A nanobody against the copper resistance protein CopC

An isoleucine flanked in sequence by a glycine and a tyrosine marks this site on CopC, a bacterial copper-binding protein. Its strand and those nearby offer nonpolar surface, bordered by acidic loops. The structures and effects on binding described here were all computed by a structure prediction model, and none was measured.

Target sequence: MNHFLKLLTLVSFGTAVFSQALAHSDIEMTIPDNEAILEEVPETITIHMISKVRLTKVEMQYEDHPIVKIDISEYKKFQKEFTLTIETMGAGIYGIFWRALGQDGHPMNGSFTFTVIE

Starting nanobody: QVQLVESGGGLVQPGGSLRLSCVASGFTVSEYTMNWFRQAPGKEREFVAGVVKKTDVTYYADSVKGRFTVSRDDAKNTVYLQMNSLKPEDTGVYYCKRFDILTRDSLWGQGTQVTVSS

In silico complex, binder last:
């Protein structure tokens, strides 16, 4: 459960950070990318994990509105890729917060954000 | 410690202009997405405009698009809202807001009154 903190932007000068990962990141990539700026709300999000995990919770926050649970009921097995439908809330910042278990039972969590401008 | 202070409100005739300022203390405004909200009497606060952290990208509520412009002056640690072609329905208390979606922490200013009336 390493923090993702201080390594993203400075890696281009101090490096190390892209040694994944987001060193201590359990995420290979997301769609949208973290901190992406989009012109419309996507209908789905995708999370690609580095290793197989079982999702246990995914939540979405739109601005300071109450957190909304995202339906993950179709994903009951350990796997690397998850595509989830989200509700259209409008222009503003969105946060996706996820929790999962590794195959050894190790708990994991993470988040990514994107901003919709239209 | 951390604080937002709005100013520049007042009484103006329809069609007029006002420029609001939001001075931040205790943090760097460019590191956060900064928003303007407004609240008319008897109504809930509504989003007006925002500027995306670490960028100059701005976005607006449909009701103000084309009339209002949000901007940020990093040297003065200040966010502005230029309001043109003001209408009576723009009347309300205008609030500056910093929202950190990752920590779910909201910081609000005290507000500045804007009244558009003949």
């Amino acid at each position: 459960m390493n923090h993702f903190l201080k390594l993203l932007t400075l890696v281009s000068f101090g490096t190390a950070v892209f040694s994944q990962a987001l060193a201590h990141s359990d995420i290979e990539m997301t769609i949208p990318d973290n901190e992406a700026i989009l012109e419309e709300v996507p209908e789905t999000i995708t999370i690609h994990m580095i290793s197989k995990v079982r999702l246990t919770k995914v939540e979405m926050q739109y601005e300071d509105h109450p957190i909304v649970k995202i339906d993950i009921s179709e994903y009951k097995k350990f796997q690397k890729e998850f595509t989830l439908t989200i509700e259209t809330m409008g222009a503003g910042i969105y946060g996706i917060f996820w929790r999962a278990l590794g195959q050894d039972g190790h708990p994991m969590n993470g988040s990514f954000t994107f901003t919709v401008i239209e | 410690q951390v604080q937002l202070v709005e100013s520049g409100g007042g009484l103006v005739q329809p069609g007029g202009s006002l420029r609001l300022s939001c001075v931040a203390s205790g943090f760097t405004v460019s590191e956060y997405t900064m928003n303007w909200f407004r609240q008319a009497p008897g109504k809930e606060r509504e989003f007006v405009a925002g500027v995306v952290k670490k960028t100059d990208v701005t976005y607006y509520a449909d009701s103000v698009k084309g009339r209002f412009t949000v901007s940020r002056d990093d040297a003065k640690n200040t966010v502005y809202l230029q309001m043109n072609s003001l209408k009576p329905e723009d009347t309300g208390v205008y609030y500056c807001k910093r929202f950190d979606i990752l920590t779910r922490d909201s910081l609000w200013g005290q507000g500045t009154q804007v009244t558009v009336s003949s």

Numbering runs sequentially along each chain and follows no antibody scheme. In the starting model, CDR2 lay over the target's I37, G92 and I117 and formed salt bridges to its E35. CDR3 reached the target strand from I93 to G95, along with Q61, E63 and D64. Every substitution was made in the nanobody, starting from the best design so far.

1. Y59I+L102F changed a CDR2 tyrosine resting on target G92 and I117, and a CDR3 leucine grazing target F97, S111 and T113. Predicted affinity fell. I59 met target T115 and I117 but left G92, while F102 only brushed S111. The salt bridges to target E35 and a hydrogen bond to Q61 also disappeared, suggesting a shift in how the binder sat.

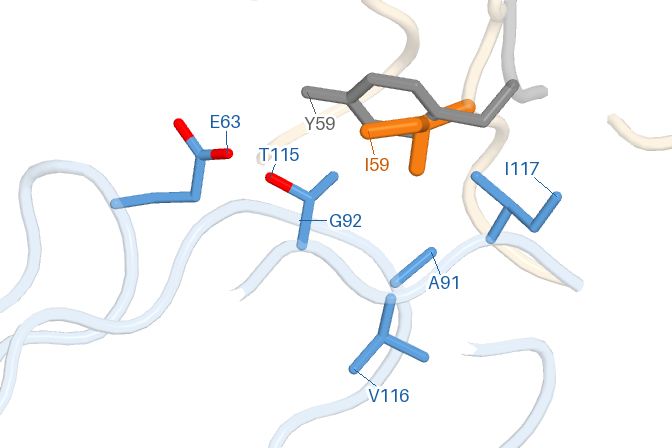
Y59I near target G92, T115 and I117, with the old side chain gray, the new one orange and target residues blue. Here and below, any dashes link polar atoms that lie close in one sampled model; the discussion ignores those that don't recur across predictions.

2. F99H+L102Q replaced the same leucine and the CDR3 phenylalanine lying against target E63 and D64. Computed binding went down sharply, and the model could not place the binder reliably. Both side chains became more polar, perhaps weakening nonpolar contact, but their effects could not be separated.

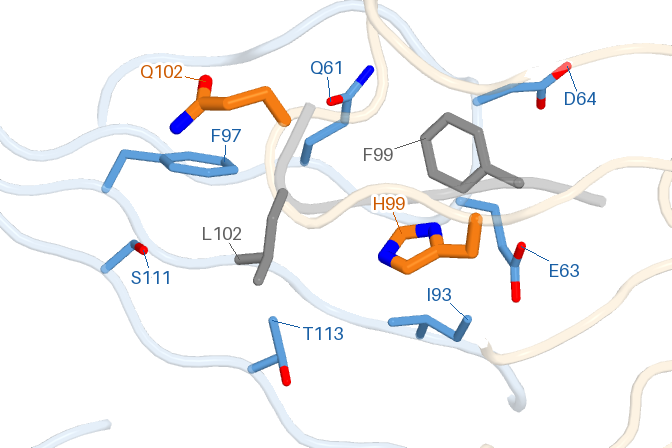
F99H+L102Q with target E63, D64, F97, S111 and T113.

3. T55V+F99Y altered a CDR2 threonine at the fringe of target I37 and added a hydroxyl to the ring beside target E63 and D64. This was a poorer predicted binder. V55 remained peripheral, while Y99 kept the ring's contacts and hydrogen-bonded to target Q61 and the E63 backbone. The contacts did not explain the decline.

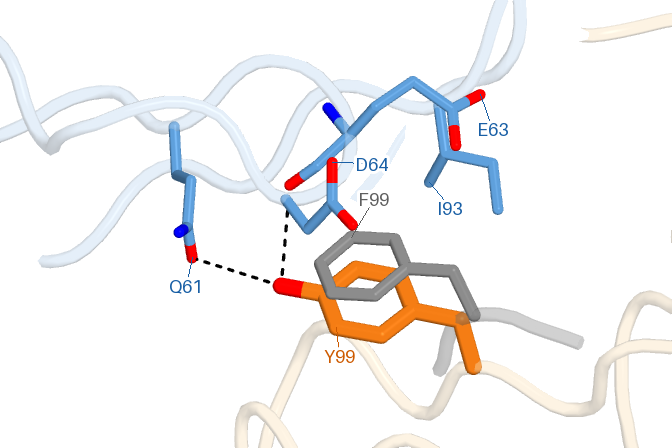
F99Y with target Q61, E63, D64 and I93.

4. K53R+R104H exchanged a CDR2 lysine paired with target E35, and a CDR3 arginine that hydrogen-bonded to target Q61 and leaned on I67. Predicted affinity rose, and both substitutions were kept. R53 preserved the salt bridge, and H104 retained the arginine's contacts while reaching target F97. Binder K97 also gained a salt bridge to target E63, and binder F99 met target I93. A compact ring may suit position 104, though R53 could share the credit.

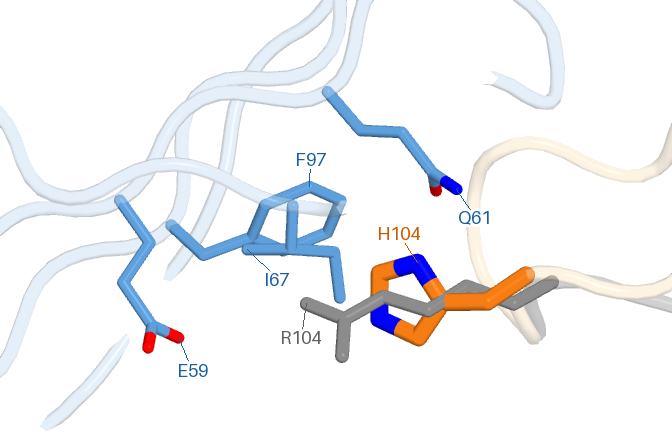
R104H with target Q61, I67 and F97.

5. R53T+H104R removed the arginine paired with target E35 and the histidine beside target Q61, I67 and F97. Predicted affinity was much lower. T53 found no lasting partner, and R104 no longer reached F97. Binder K65 and S106 also lost their bonds to target E118 and D64, respectively. Losing both a charge pair and an aromatic contact probably contributed.

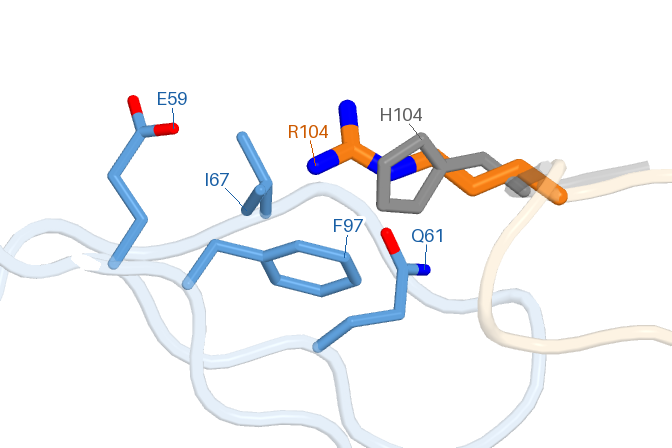
H104R with target Q61, I67 and F97.

6. R53N+K97N neutralized the arginine facing target E35 and the CDR3 lysine bridging to target E63 and D64. The variant was far inferior by the score, with no dependable binding orientation. Asparagine is short and uncharged, so it likely could not stand in for these cations at the acidic loops.

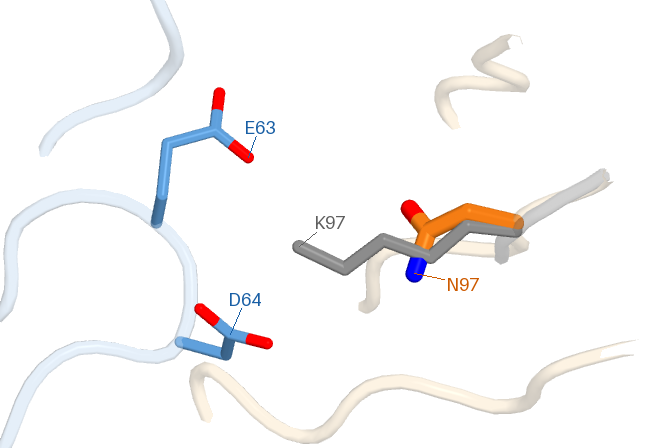
K97N near target E63 and D64, with the variant laid onto the earlier design's pose.

7. In I101P+S106T, both in CDR3, the isoleucine had covered target Q61, I93, Y94, G95 and T113, and the serine had hydrogen-bonded to target D64. Computed binding dropped steeply, and the complex became uncertain. Proline offers less reach and restricts the backbone, making it the likelier cause, although it was not tested alone.

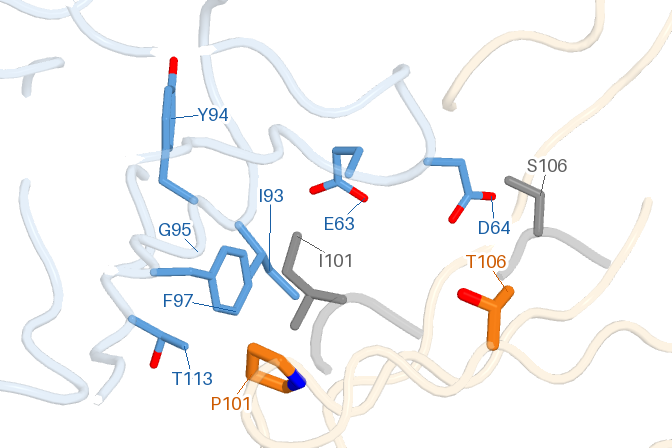
I101P+S106T with target D64, I93, Y94, G95 and T113.

8. K54G+Y59W+S106R changed a CDR2 lysine paired with target E35, the tyrosine over target A91, G92 and I117, and the serine bonded to target D64. Predicted affinity was lower. W59 lay on G92 and I117, and R106 bound both the charge and the backbone of D64. However, G54 gave up the salt bridge and merely grazed target F18, and binder F99 left target I93. These losses may have outweighed the gains.

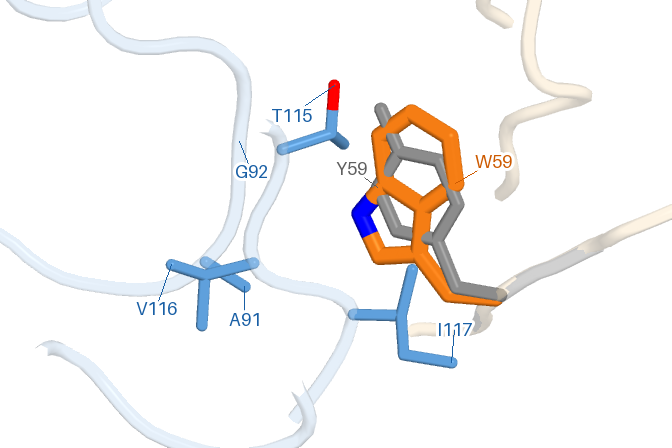
Y59W near target A91, G92 and I117, with the old binder laid onto the new pose.

9. N35Q+Y59W lengthened a CDR1 asparagine that scarcely reached target E63 and enlarged the ring over target A91, G92 and I117. Computed binding went up, making this the best design so far. Q35 hydrogen-bonded to E63, plausibly thanks to its extra methylene, and W59 covered G92 and I117. Binder T33 and L102 also settled against target I93 and T113, respectively. Tryptophan had thus appeared in both a loss and a gain, so its accompanying substitutions mattered.

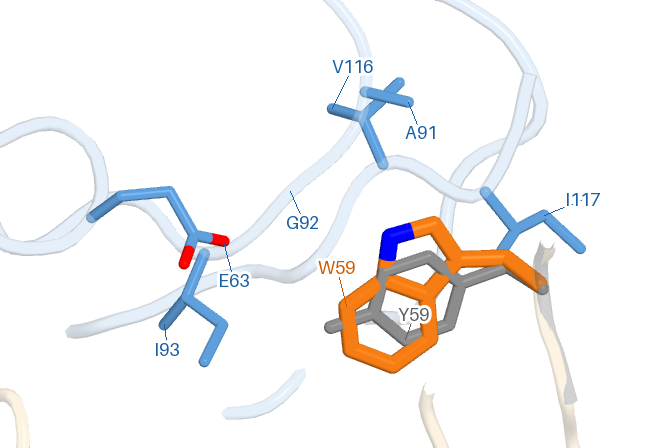
Y59W near target G92, I93 and I117, with the old binder laid onto the new pose.

10. V52W+I101S replaced a CDR2 valine against target I37 and the isoleucine over target I93, Y94 and G95. The result was a much poorer predicted binder that the model could not position with confidence. Tryptophan might have crowded I37, or serine might have left the strand's nonpolar surface uncovered.

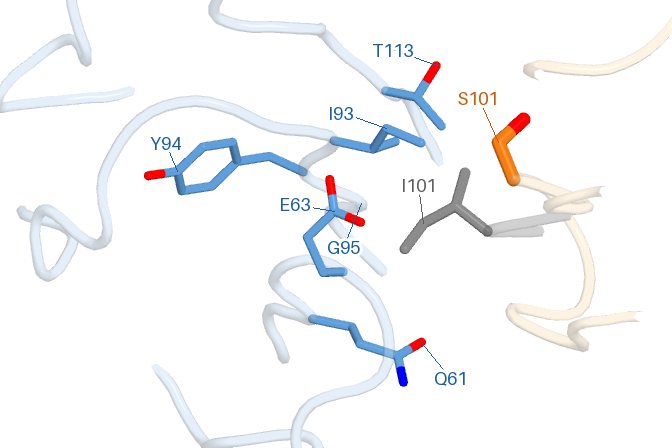
I101S near target Q61, I93, Y94 and G95, with the variant laid onto the earlier design's pose.

11. R53W+S106A changed the arginine paired with target E35 and a serine now only glancing off target D64. Predicted affinity fell heavily, and no trustworthy complex emerged. As with threonine and asparagine, position 53 had lost its positive charge, a plausible common cause.

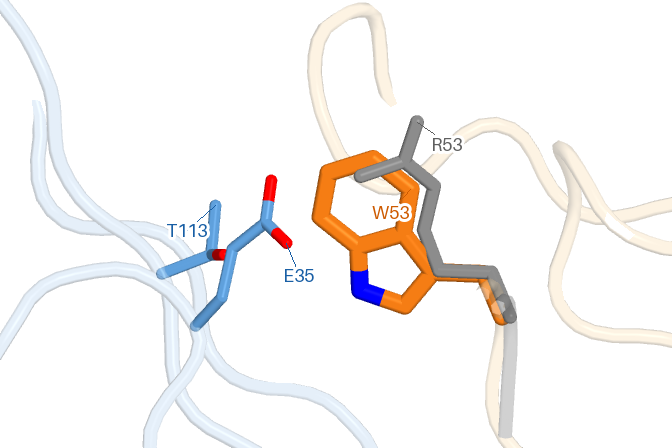
R53W near target E35 and T113, with the variant laid onto the earlier design's pose.

12. F99L+S106A trimmed the ring against target E63 and D64 and the serine at the edge of D64. Computed binding went down a long way. L99 touched target E63 and I93 but left D64, which A106 hardly reached. Weaker engagement of that loop may have contributed, though the contact changes looked small for such a loss.

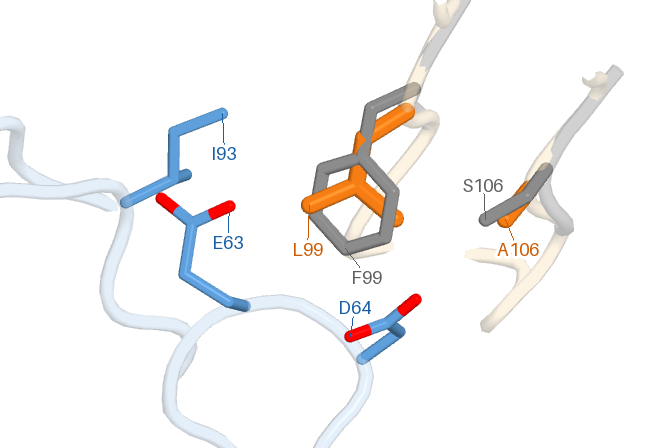
F99L+S106A with target E63, D64 and I93.

13. H104N+S106E replaced the histidine contacting target Q61, I67 and F97, and the serine near target D64. Predicted affinity was far lower, and the binder's placement was unresolved. Asparagine lacks the histidine's ring surface, and glutamate would be expected to repel the acidic loop.

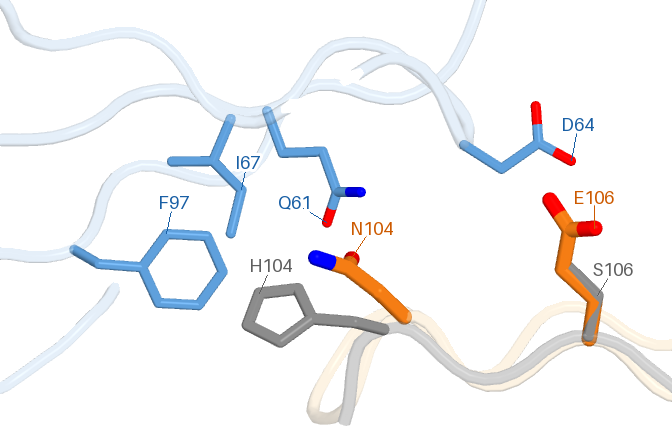
H104N+S106E near target Q61, D64, I67 and F97, with the variant laid onto the earlier design's pose.

14. F99T+D100E+S106R changed the ring against target E63 and D64, a CDR3 aspartate without a regular partner, and the serine near D64. The variant was superior by the score, and all three were carried forward. T99 rested on target I93, while E100 remained unengaged. R106 formed a salt bridge with D64 and hydrogen bonds to target Q61 and the E63 backbone. Binder W59 gained target I93 and binder L102 gained target F97 and S111, although binder I101 left T113. The small threonine may have opened room for an arginine that, alongside F99 in variant 8, had engaged only D64.

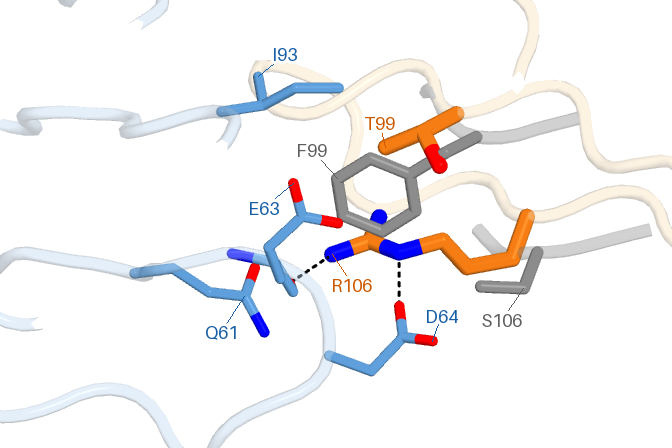
F99T+S106R with target Q61, E63, D64 and I93.

15. T99L+I101P altered the threonine on target I93 and the isoleucine spanning target Q61, E63, I93, Y94 and G95. Predicted affinity fell sharply. L99 still met I93, but P101 touched only I93 and target T113. Lost coverage of the strand was a likely reason, though leucine at 99 had also appeared in an earlier large loss.

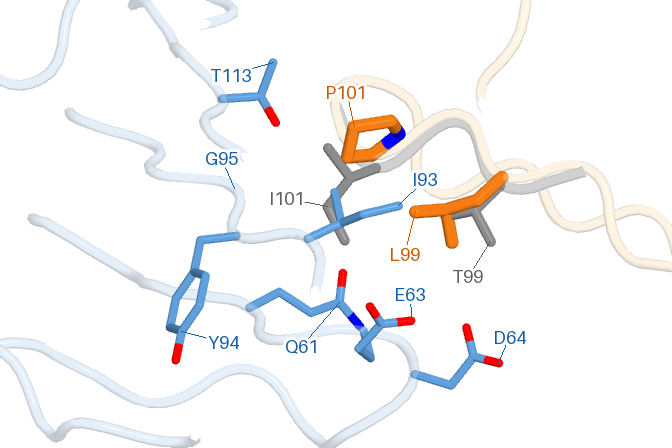
T99L+I101P with target Q61, E63, I93, Y94, G95 and T113.

16. Q35N+W59Y reverted the glutamine bonded to target E63 and the tryptophan over target G92, I93, T115 and I117. Computed binding went down greatly. N35 fell short of the hydrogen bond and Y59 missed I93, while binder I101 and L102 lost target Y94 and S111, respectively. The larger pair appeared to help seat CDR3 as well, though their separate shares remained unknown.

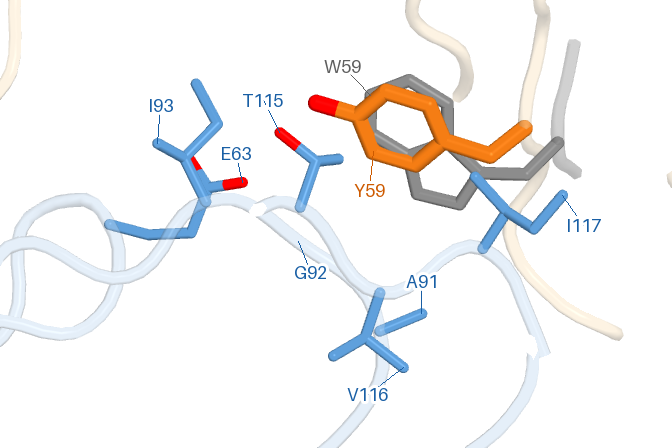
W59Y with target G92, I93, T115 and I117.

Variant 14 was the best overall, a far better predicted binder than the start, with a confidently modelled interface. It carried N35Q+K53R+Y59W+F99T+D100E+R104H+S106R.

Final nanobody: QVQLVESGGGLVQPGGSLRLSCVASGFTVSEYTMQWFRQAPGKEREFVAGVVRKTDVTWYADSVKGRFTVSRDDAKNTVYLQMNSLKPEDTGVYYCKRTEILTHDRLWGQGTQVTVSS

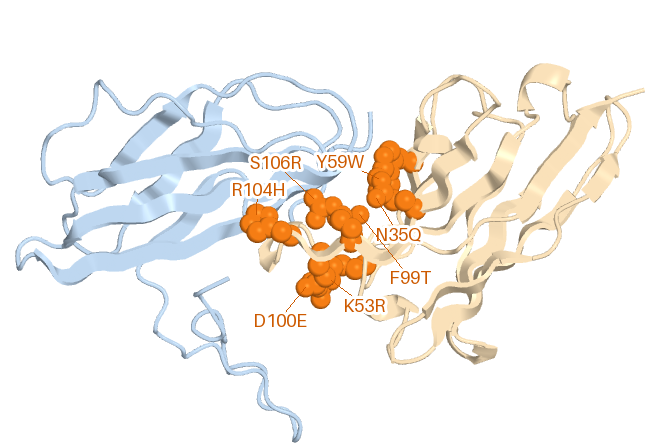
The final complex, with the target pale blue, the binder pale orange and side chains differing from the start as orange spheres.

The predictions favored a binder that covered the target's strands with nonpolar side chains. Isoleucine at binder position 101 lay over target I93 to G95, tryptophan at 59 spanned G92, I93 and I117, and leucine at 102 met F97 and S111 to T113. Binder valines 52 and 57 covered target I37, and histidine at 104 combined a hydrogen bond to Q61 with contact to I67 and F97.

At the acidic loops, the predictions favored long cations and hydrogen-bond donors: binder R53 for target E35, K97 and R106 for D64, and Q35 for E63. R106 did best in the company of a small threonine at 99. They argued against removing the charge at 53 or 97, placing an acid at 106, using leucine at 99, or putting proline or serine at 101. Since substitutions always came in groups, these preferences are inferences from combinations.